The target is a PucR family transcriptional regulator from Actinomycetes.

Target sequence: MLLEVQVTRPGPARSALLDLLAPISENRELLQTLTTYVEESHRRAPTASRLHVHPNTLDYRLRRVRELTGLDPNAPEGRQLIRAALVVRRFVEGGEPRRRAAL

Starting minibinder sequence: SEREGLLEKLRFTLKAFRTLYRRAVARGKVEDTPESQREFLSEFLPLVFPDPDPYAAMRAYFARFSDDELFELIERA

Folding the sequences together gives this model.
Amino acid sequence: MLLEVQVTRPGPARSALLDLLAPISENRELLQTLTTYVEESHRRAPTASRLHVHPNTLDYRLRRVRELTGLDPNAPEGRQLIRAALVVRRFVEGGEPRRRAAL
Amino acid sequence: SEREGLLEKLRFTLKAFRTLYRRAVARGKVEDTPESQREFLSEFLPLVFPDPDPYAAMRAYFARFSDDELFELIERA
Repeated sequence: MLLEVQVTRPGPARSALLDLLAPISENRELLQTLTTYVEESHRRAPTASRLHVHPNTLDYRLRRVRELTGLDPNAPEGRQLIRAALVVRRFVEGGEPRRRAAL
Repeated sequence: SEREGLLEKLRFTLKAFRTLYRRAVARGKVEDTPESQREFLSEFLPLVFPDPDPYAAMRAYFARFSDDELFELIERA
């Protein structure tokens, strides 16, 4: 059960992960782009297709993510941090008041 | 080889840890002490290796490396 996790204050690593995405946290477009990119296993063409944009637009948005967050979504360490940060962010945003209603 | 690929993944994981930890220290979120670093790492590892025991997950994931190889990687990361 996740109740104890939600009641327990997150530690500094989870807090730091959330802070990584803070610069784009209000940018739905960049967040959607980054989430889709991770879900498509960092494949350029399928990601651009899902977003209904030209691949050059995807490249631009990923560059904006790198510029704003300091994380390179194409470097292996950047990919690990981004994936972890997105998971933590989703958990926090969908956490206490919402059930797992994705049925 | 598979061993080289696993070693590279360990390097990137340690790089990711150092990046995150350095940012947390720079922002005053954690003290830069050996104990703080160890506690931060123990919270970090399950977030990138989602197994019940983060050290067991790390050992299982990179079990093909000798202690000397892992020590060298940690020193160079």

All structures and effects on binding described here are computed predictions, and none has been measured experimentally.

## Round 1: Position 23

Replacing R with S at position 23, in the binder's first helix, is predicted to leave binding about the same. R23 lies against target L20 and hydrogen bonds to the backbone of target T69 and G70, whereas the short serine makes no lasting contact. Binder R27 gains a salt bridge to target D19, which may offset the loss. The starting design remains the running best.

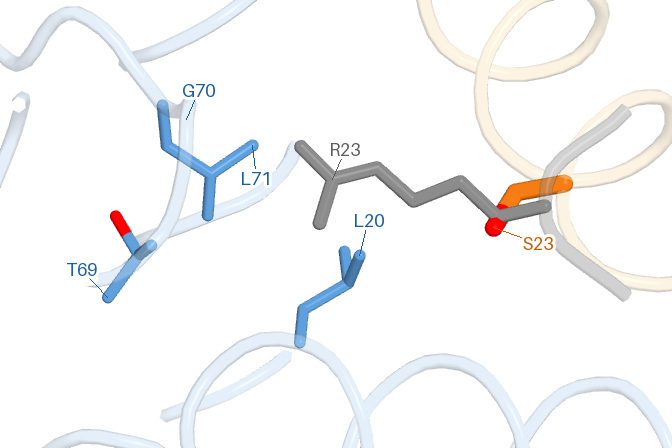
R to S at position 23, with the old side chain in gray, the new one in orange, and target L20, T69, G70 and L71 in blue. Throughout, dashed lines are the polar contacts of just the one model drawn; some don't hold up in repeat predictions, and the text doesn't count them.

## Round 2: Position 43

E to F at position 43, in the binder's second helix, is predicted to impair binding. E43 hydrogen bonds to the backbone of target G11, A13 and R14, where a helix begins, and forms a salt bridge with R14. Phenylalanine touches target Q6, V7, A13, R14 and L17 but cannot make these polar bonds. The start of a helix exposes backbone NH groups, which probably suit a carboxylate better than a ring. E43 stays.

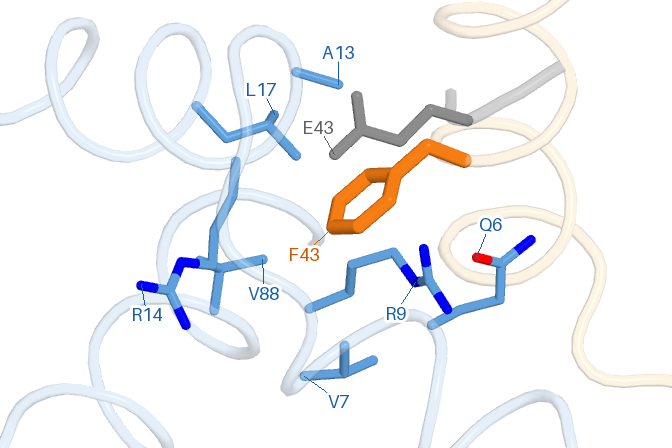
E to F at position 43, with target Q6, V7, A13, R14 and L17.

## Round 3: Position 27

With R to A at position 27, in the first helix, binding is predicted to improve. The arginine only grazes target D19, and alanine has no stable contact. Nearby, binder K29 gains a hydrogen bond to target S15 and packing against S15 and A16, although binder F40 loses touch with target A16. Removing a neighboring positive charge may let the lysine settle against the target. A27 enters the running best.

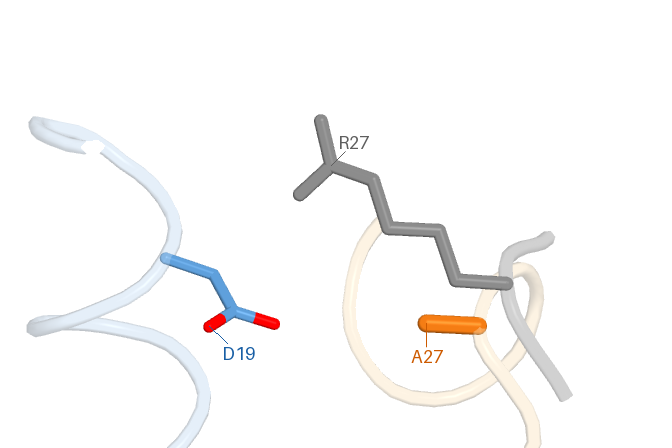
R to A at position 27, with target D19.

## Round 4: Position 29

K to Y at position 29, in a binder loop, makes little difference to predicted binding. Lysine forms a salt bridge with target D19 and a hydrogen bond with target S15. Tyrosine instead hydrogen bonds to D19 and lies across target P12, S15, A16 and D19, apparently an even trade. K29 is retained.

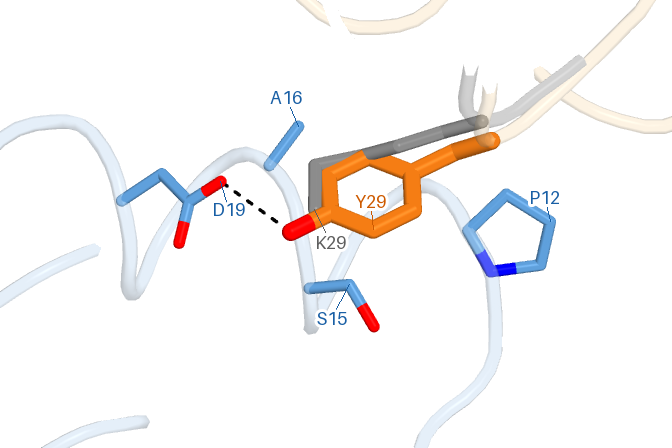
K to Y at position 29, with target P12, S15, A16 and D19.

## Round 5: Positions 12, 16 and 49

This round combines F to I at position 12, A to S at position 16 and F to L at position 49. The combination is predicted to improve binding.

In the binder's first helix, I12 keeps the phenylalanine's contact with target P76 and also reaches E77. Binder S16 rests against target L81, as alanine does, while its hydroxyl adds a hydrogen bond to target Q80. In a binder loop, L49 just brushes Q80, where F49 has no lasting contact. Binder L47 and V48 gain packing on target A13 and Q80, respectively, while binder T13 loses a backbone hydrogen bond to Q80 and binder L20 leaves target L81. The serine's bond may contribute, but no replacement is tested alone. All three carry forward.

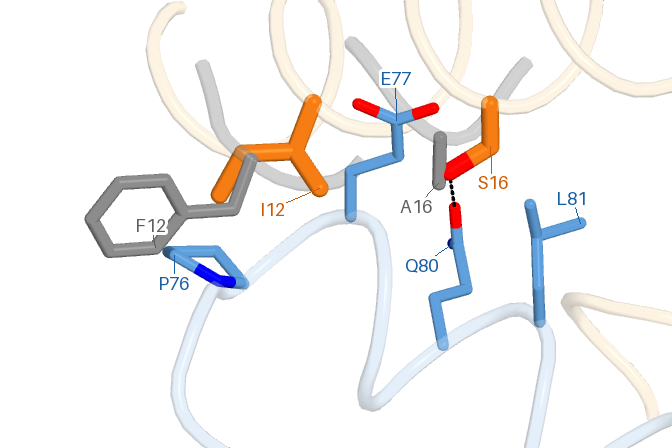
A to S at position 16 and F to I at position 12, with target P76, E77, Q80 and L81.

## Round 6: Position 29

On the updated running best, K to Y at position 29 is again predicted to have little effect on binding. The salt bridge to target D19 becomes a hydrogen bond, and new contact with target P12 may compensate for the lost bond to S15. The lysine stays.

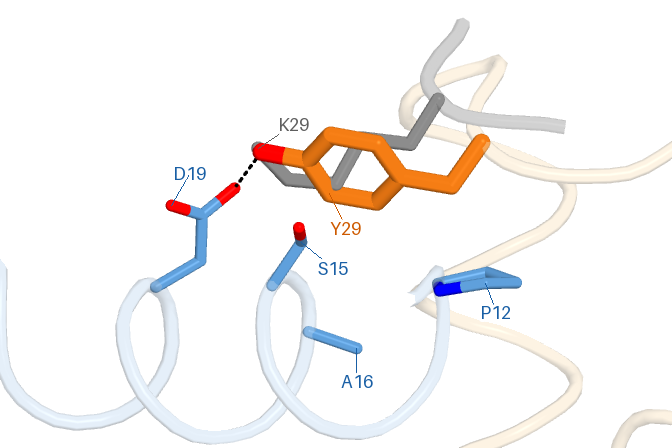
K to Y at position 29, beside target P12, S15, A16 and D19.

## Round 7: Position 42

S to D at position 42, in the second helix, is predicted to improve binding. Serine scarcely reaches target Q6, aspartate has no persistent target contact, and binder V30 loses its packing against target P12. These contacts do not explain the gain. D42 joins the running best.

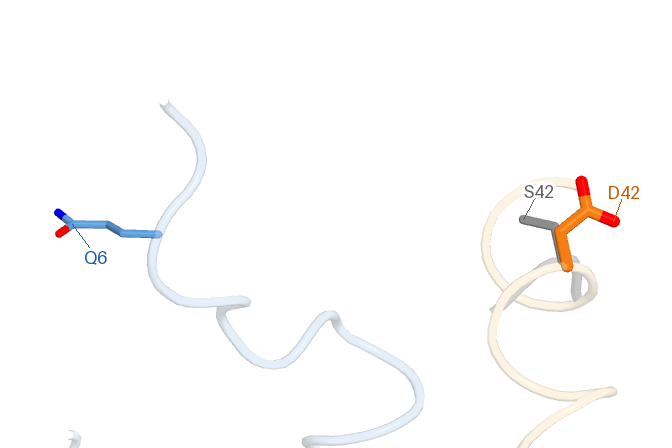
S to D at position 42, with target Q6.

## Round 8: Position 50

After P to Q at position 50, predicted binding is essentially unchanged. Either residue in this binder loop only skims target R83, suggesting that the position contributes little. The running best keeps P50.

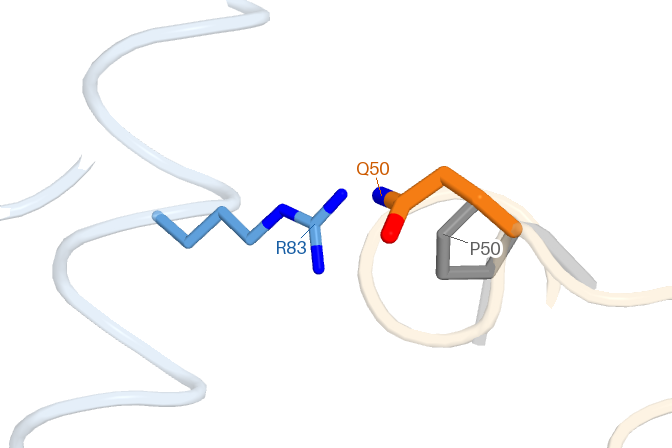
P to Q at position 50, with target R83.

## Round 9: Positions 23, 43 and 44

R to Y at position 23, E to D at position 43 and F to Y at position 44 are made together. The set is predicted to impair binding severely.

Binder Y23 trades the arginine's bond to the target T69 backbone for one to target D19. Binder Y44 packs against target L17 and L81, where F44 makes only faint contacts. Binder D43 keeps the salt bridge and the bonds to the target A13 and R14 backbone, but loses the bond to G11. Elsewhere, binder S16 loses a hydrogen bond it makes to the target E77 backbone in the running best, and binder L47 leaves target A13 and L17. The shorter acid or the new tyrosines may shift the binder's seating, but their effects cannot be separated. None is kept.

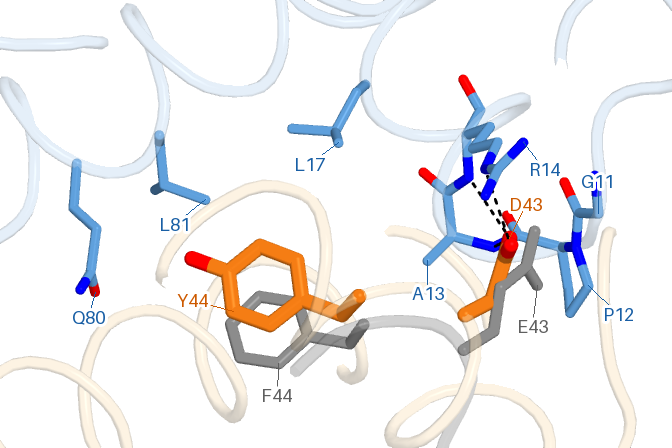
E to D at position 43 and F to Y at position 44, with target G11, A13, R14, L17 and L81.

## Round 10: Position 5

G to A at position 5 is predicted neither to improve nor to impair binding. Alanine generally favors a helix more than glycine does, but at this site in the first helix neither engages the target. G5 remains.

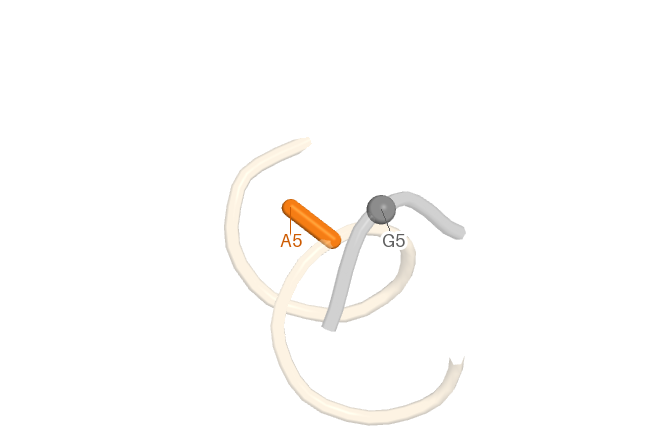
G to A at position 5, with no target residue near enough to show.

## Round 11: Positions 15, 19 and 40

Together, K to Y at position 15, T to N at position 19 and F to G at position 40 are predicted to impair binding greatly. In the first helix, binder Y15 and N19 preserve the contacts with target E77 and L81, respectively. In the second, F40 covers target P12 and A13, while glycine hardly reaches A13. Losing the ring and loosening the helix is a plausible cause, although this replacement is not isolated. The running best is unchanged.

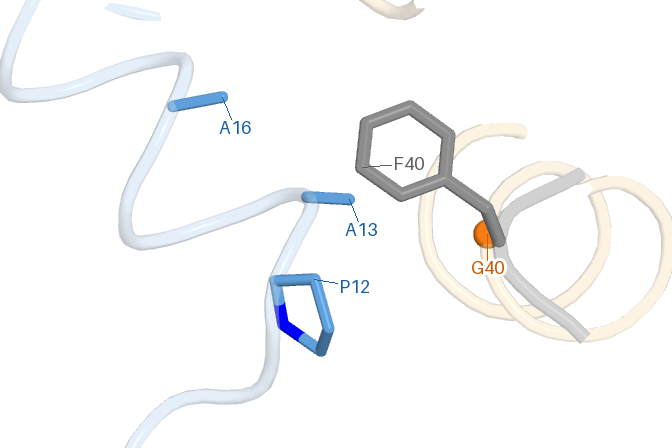
F to G at position 40, with target P12, A13 and A16.

## Round 12: Position 29

K to Y at position 29, now alongside binder D42, leaves predicted binding about level. Tyrosine again exchanges the salt bridge to target D19 for a hydrogen bond and reaches target P12. Binder E43 also gains contact with P12 and loses its bond to the target G11 backbone, so that bond appears dispensable here. K29 is kept.

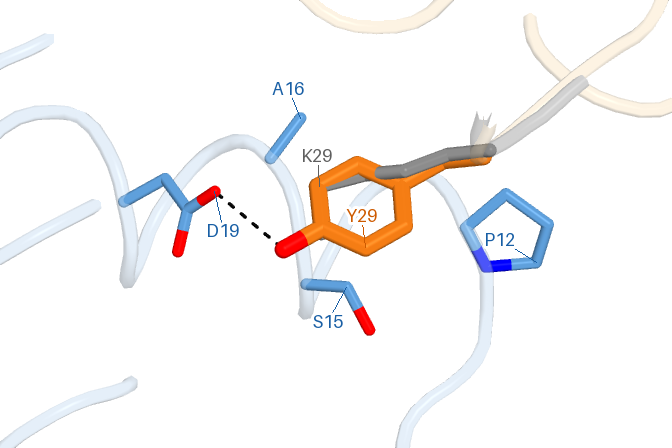
K to Y at position 29, near target P12, S15, A16 and D19.

## Round 13: Position 50

For P to N at position 50, no clear change in binding is predicted. Asparagine, like proline, only brushes target R83. Binder E43 loses its salt bridge to target R14 without evident cost, which suggests that its backbone hydrogen bonds matter more than the charge pair. P50 stays.

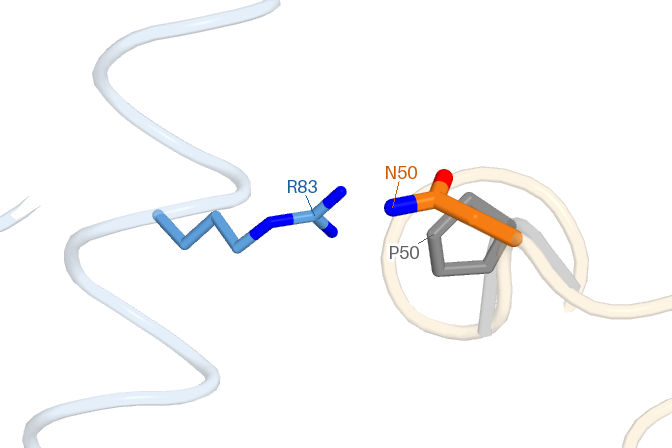
P to N at position 50, with target R83.

## Round 14: Position 49

L to Q at position 49 is predicted to leave binding much as it is. The loop leucine has only a marginal contact with target Q80 and glutamine has no steady one, so there is probably little to lose. L49 remains in the running best.

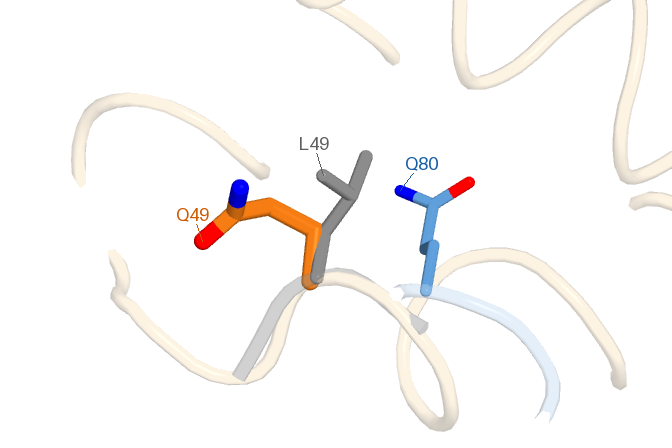
L to Q at position 49, with target Q80.

## Round 15: Position 43

E to L at position 43 is predicted to impair binding sharply. Leucine touches target A13 and L17 but gives up all the glutamate's polar bonds. Binder L47 also loses target A13 and R14, and binder I12 loses target Q80. As with phenylalanine, hydrophobic packing seems a poor substitute for hydrogen bonds to the start of the target helix. E43 is retained.

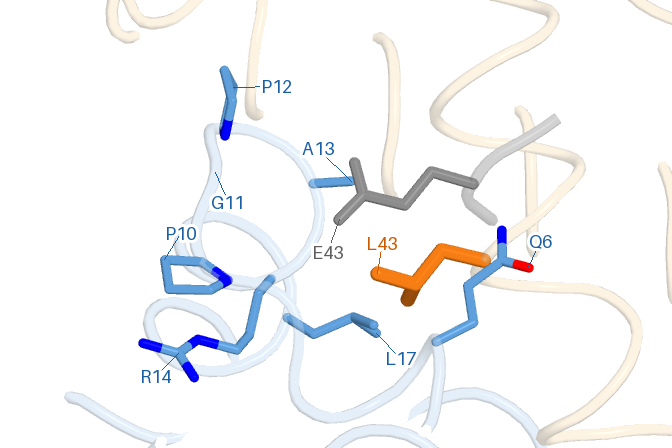
E to L at position 43, with target G11, P12, A13, R14 and L17.

## Round 16: Position 50

With P to Y at position 50, predicted binding holds about steady. The ring packs against target R83, which proline only grazes, while binder E43 again loses its salt bridge to target R14. These changes may cancel, or both may be minor. The replacement is not carried forward.

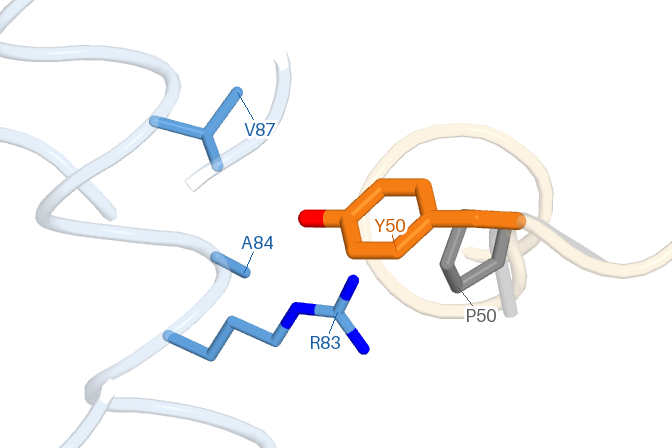
P to Y at position 50, with target R83, A84 and V87.

## Round 17: Positions 15, 20 and 43

The replacements are K to L at position 15, L to T at position 20 and E to I at position 43. Jointly, they are predicted to impair binding severely. Binder L15 maintains contact with target E77. Binder L20 spans target A16, L17 and L20, but the smaller, more polar threonine reaches only A16. Binder I43 touches target A13 and makes none of the glutamate's polar bonds. Binder S16 also loses its bond to the target E77 backbone. The earlier single replacements make position 43 a likely contributor, and lost packing at position 20 may add to the cost. None is adopted.

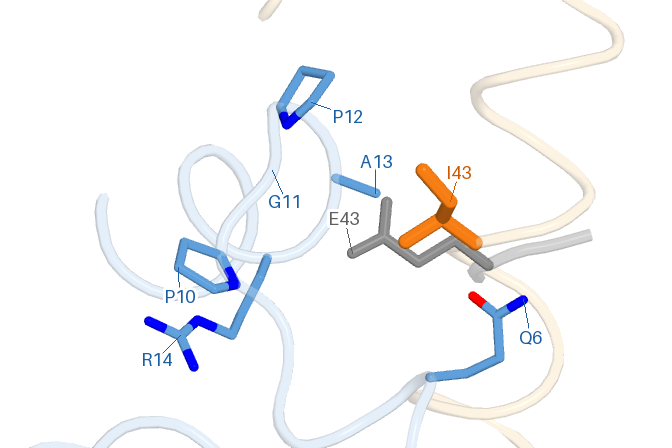
E to I at position 43, with target G11, P12, A13 and R14.

## Round 18: Position 13

T to F at position 13, in the first helix, is predicted to have little effect on binding. The threonine's hydrogen bond to target Q80 gives way to a glancing contact, and binder I12 also loses Q80. New packing between binder F44 and target L81 may compensate. T13 stays.

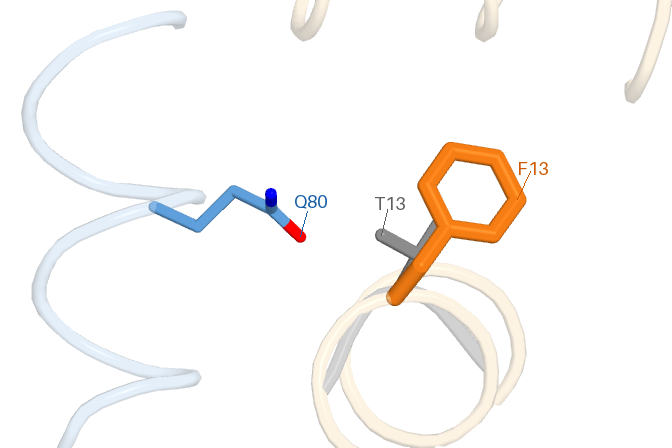
T to F at position 13, with target Q80.

## The resulting design

The overall best is the design from round 7, which is predicted to bind far better than the starting minibinder. It carries F to I at position 12, A to S at position 16, R to A at position 27, S to D at position 42 and F to L at position 49, and its interface is modeled with confidence.

Final sequence: SEREGLLEKLRITLKSFRTLYRRAVAAGKVEDTPESQREFLDEFLPLVLPDPDPYAAMRAYFARFSDDELFELIERA

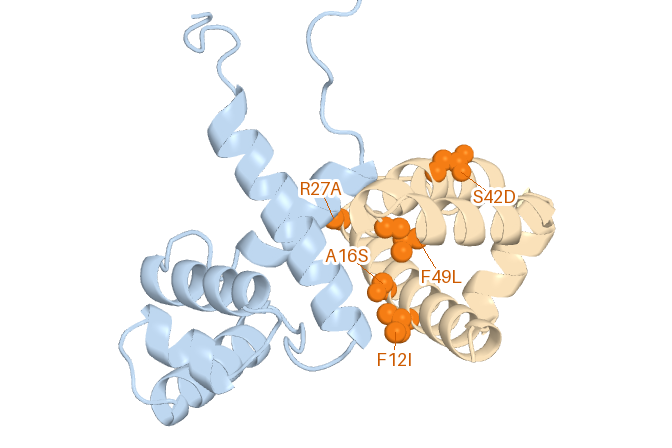
The final complex, with the target in pale blue, the binder in pale orange, and side chains that differ from the start as orange spheres.

The predictions most clearly favor glutamate at binder position 43, where it accepts hydrogen bonds from the target backbone around A13 and R14. Hydrophobic binder residues L20, F40 and L47 cover the same target helix, from P12 to L20. On the target patch formed by P76, E77, Q80 and L81, the favored design places isoleucine at position 12 and a small hydrogen-bonding serine at 16, supported by binder T13, K15, T19 and V48. Target D19 accepts either lysine or tyrosine at binder position 29. Alanine at 27 and aspartate at 42 are preferred despite lacking steady target contacts, while positions 5, 13, 23, 49 and 50 tolerate the single replacements tried.

Above all, the predictions argue against a hydrophobic residue at position 43. They also disfavor combinations that shorten binder E43 or shrink binder L20 or F40, although the separate costs of those replacements remain unknown.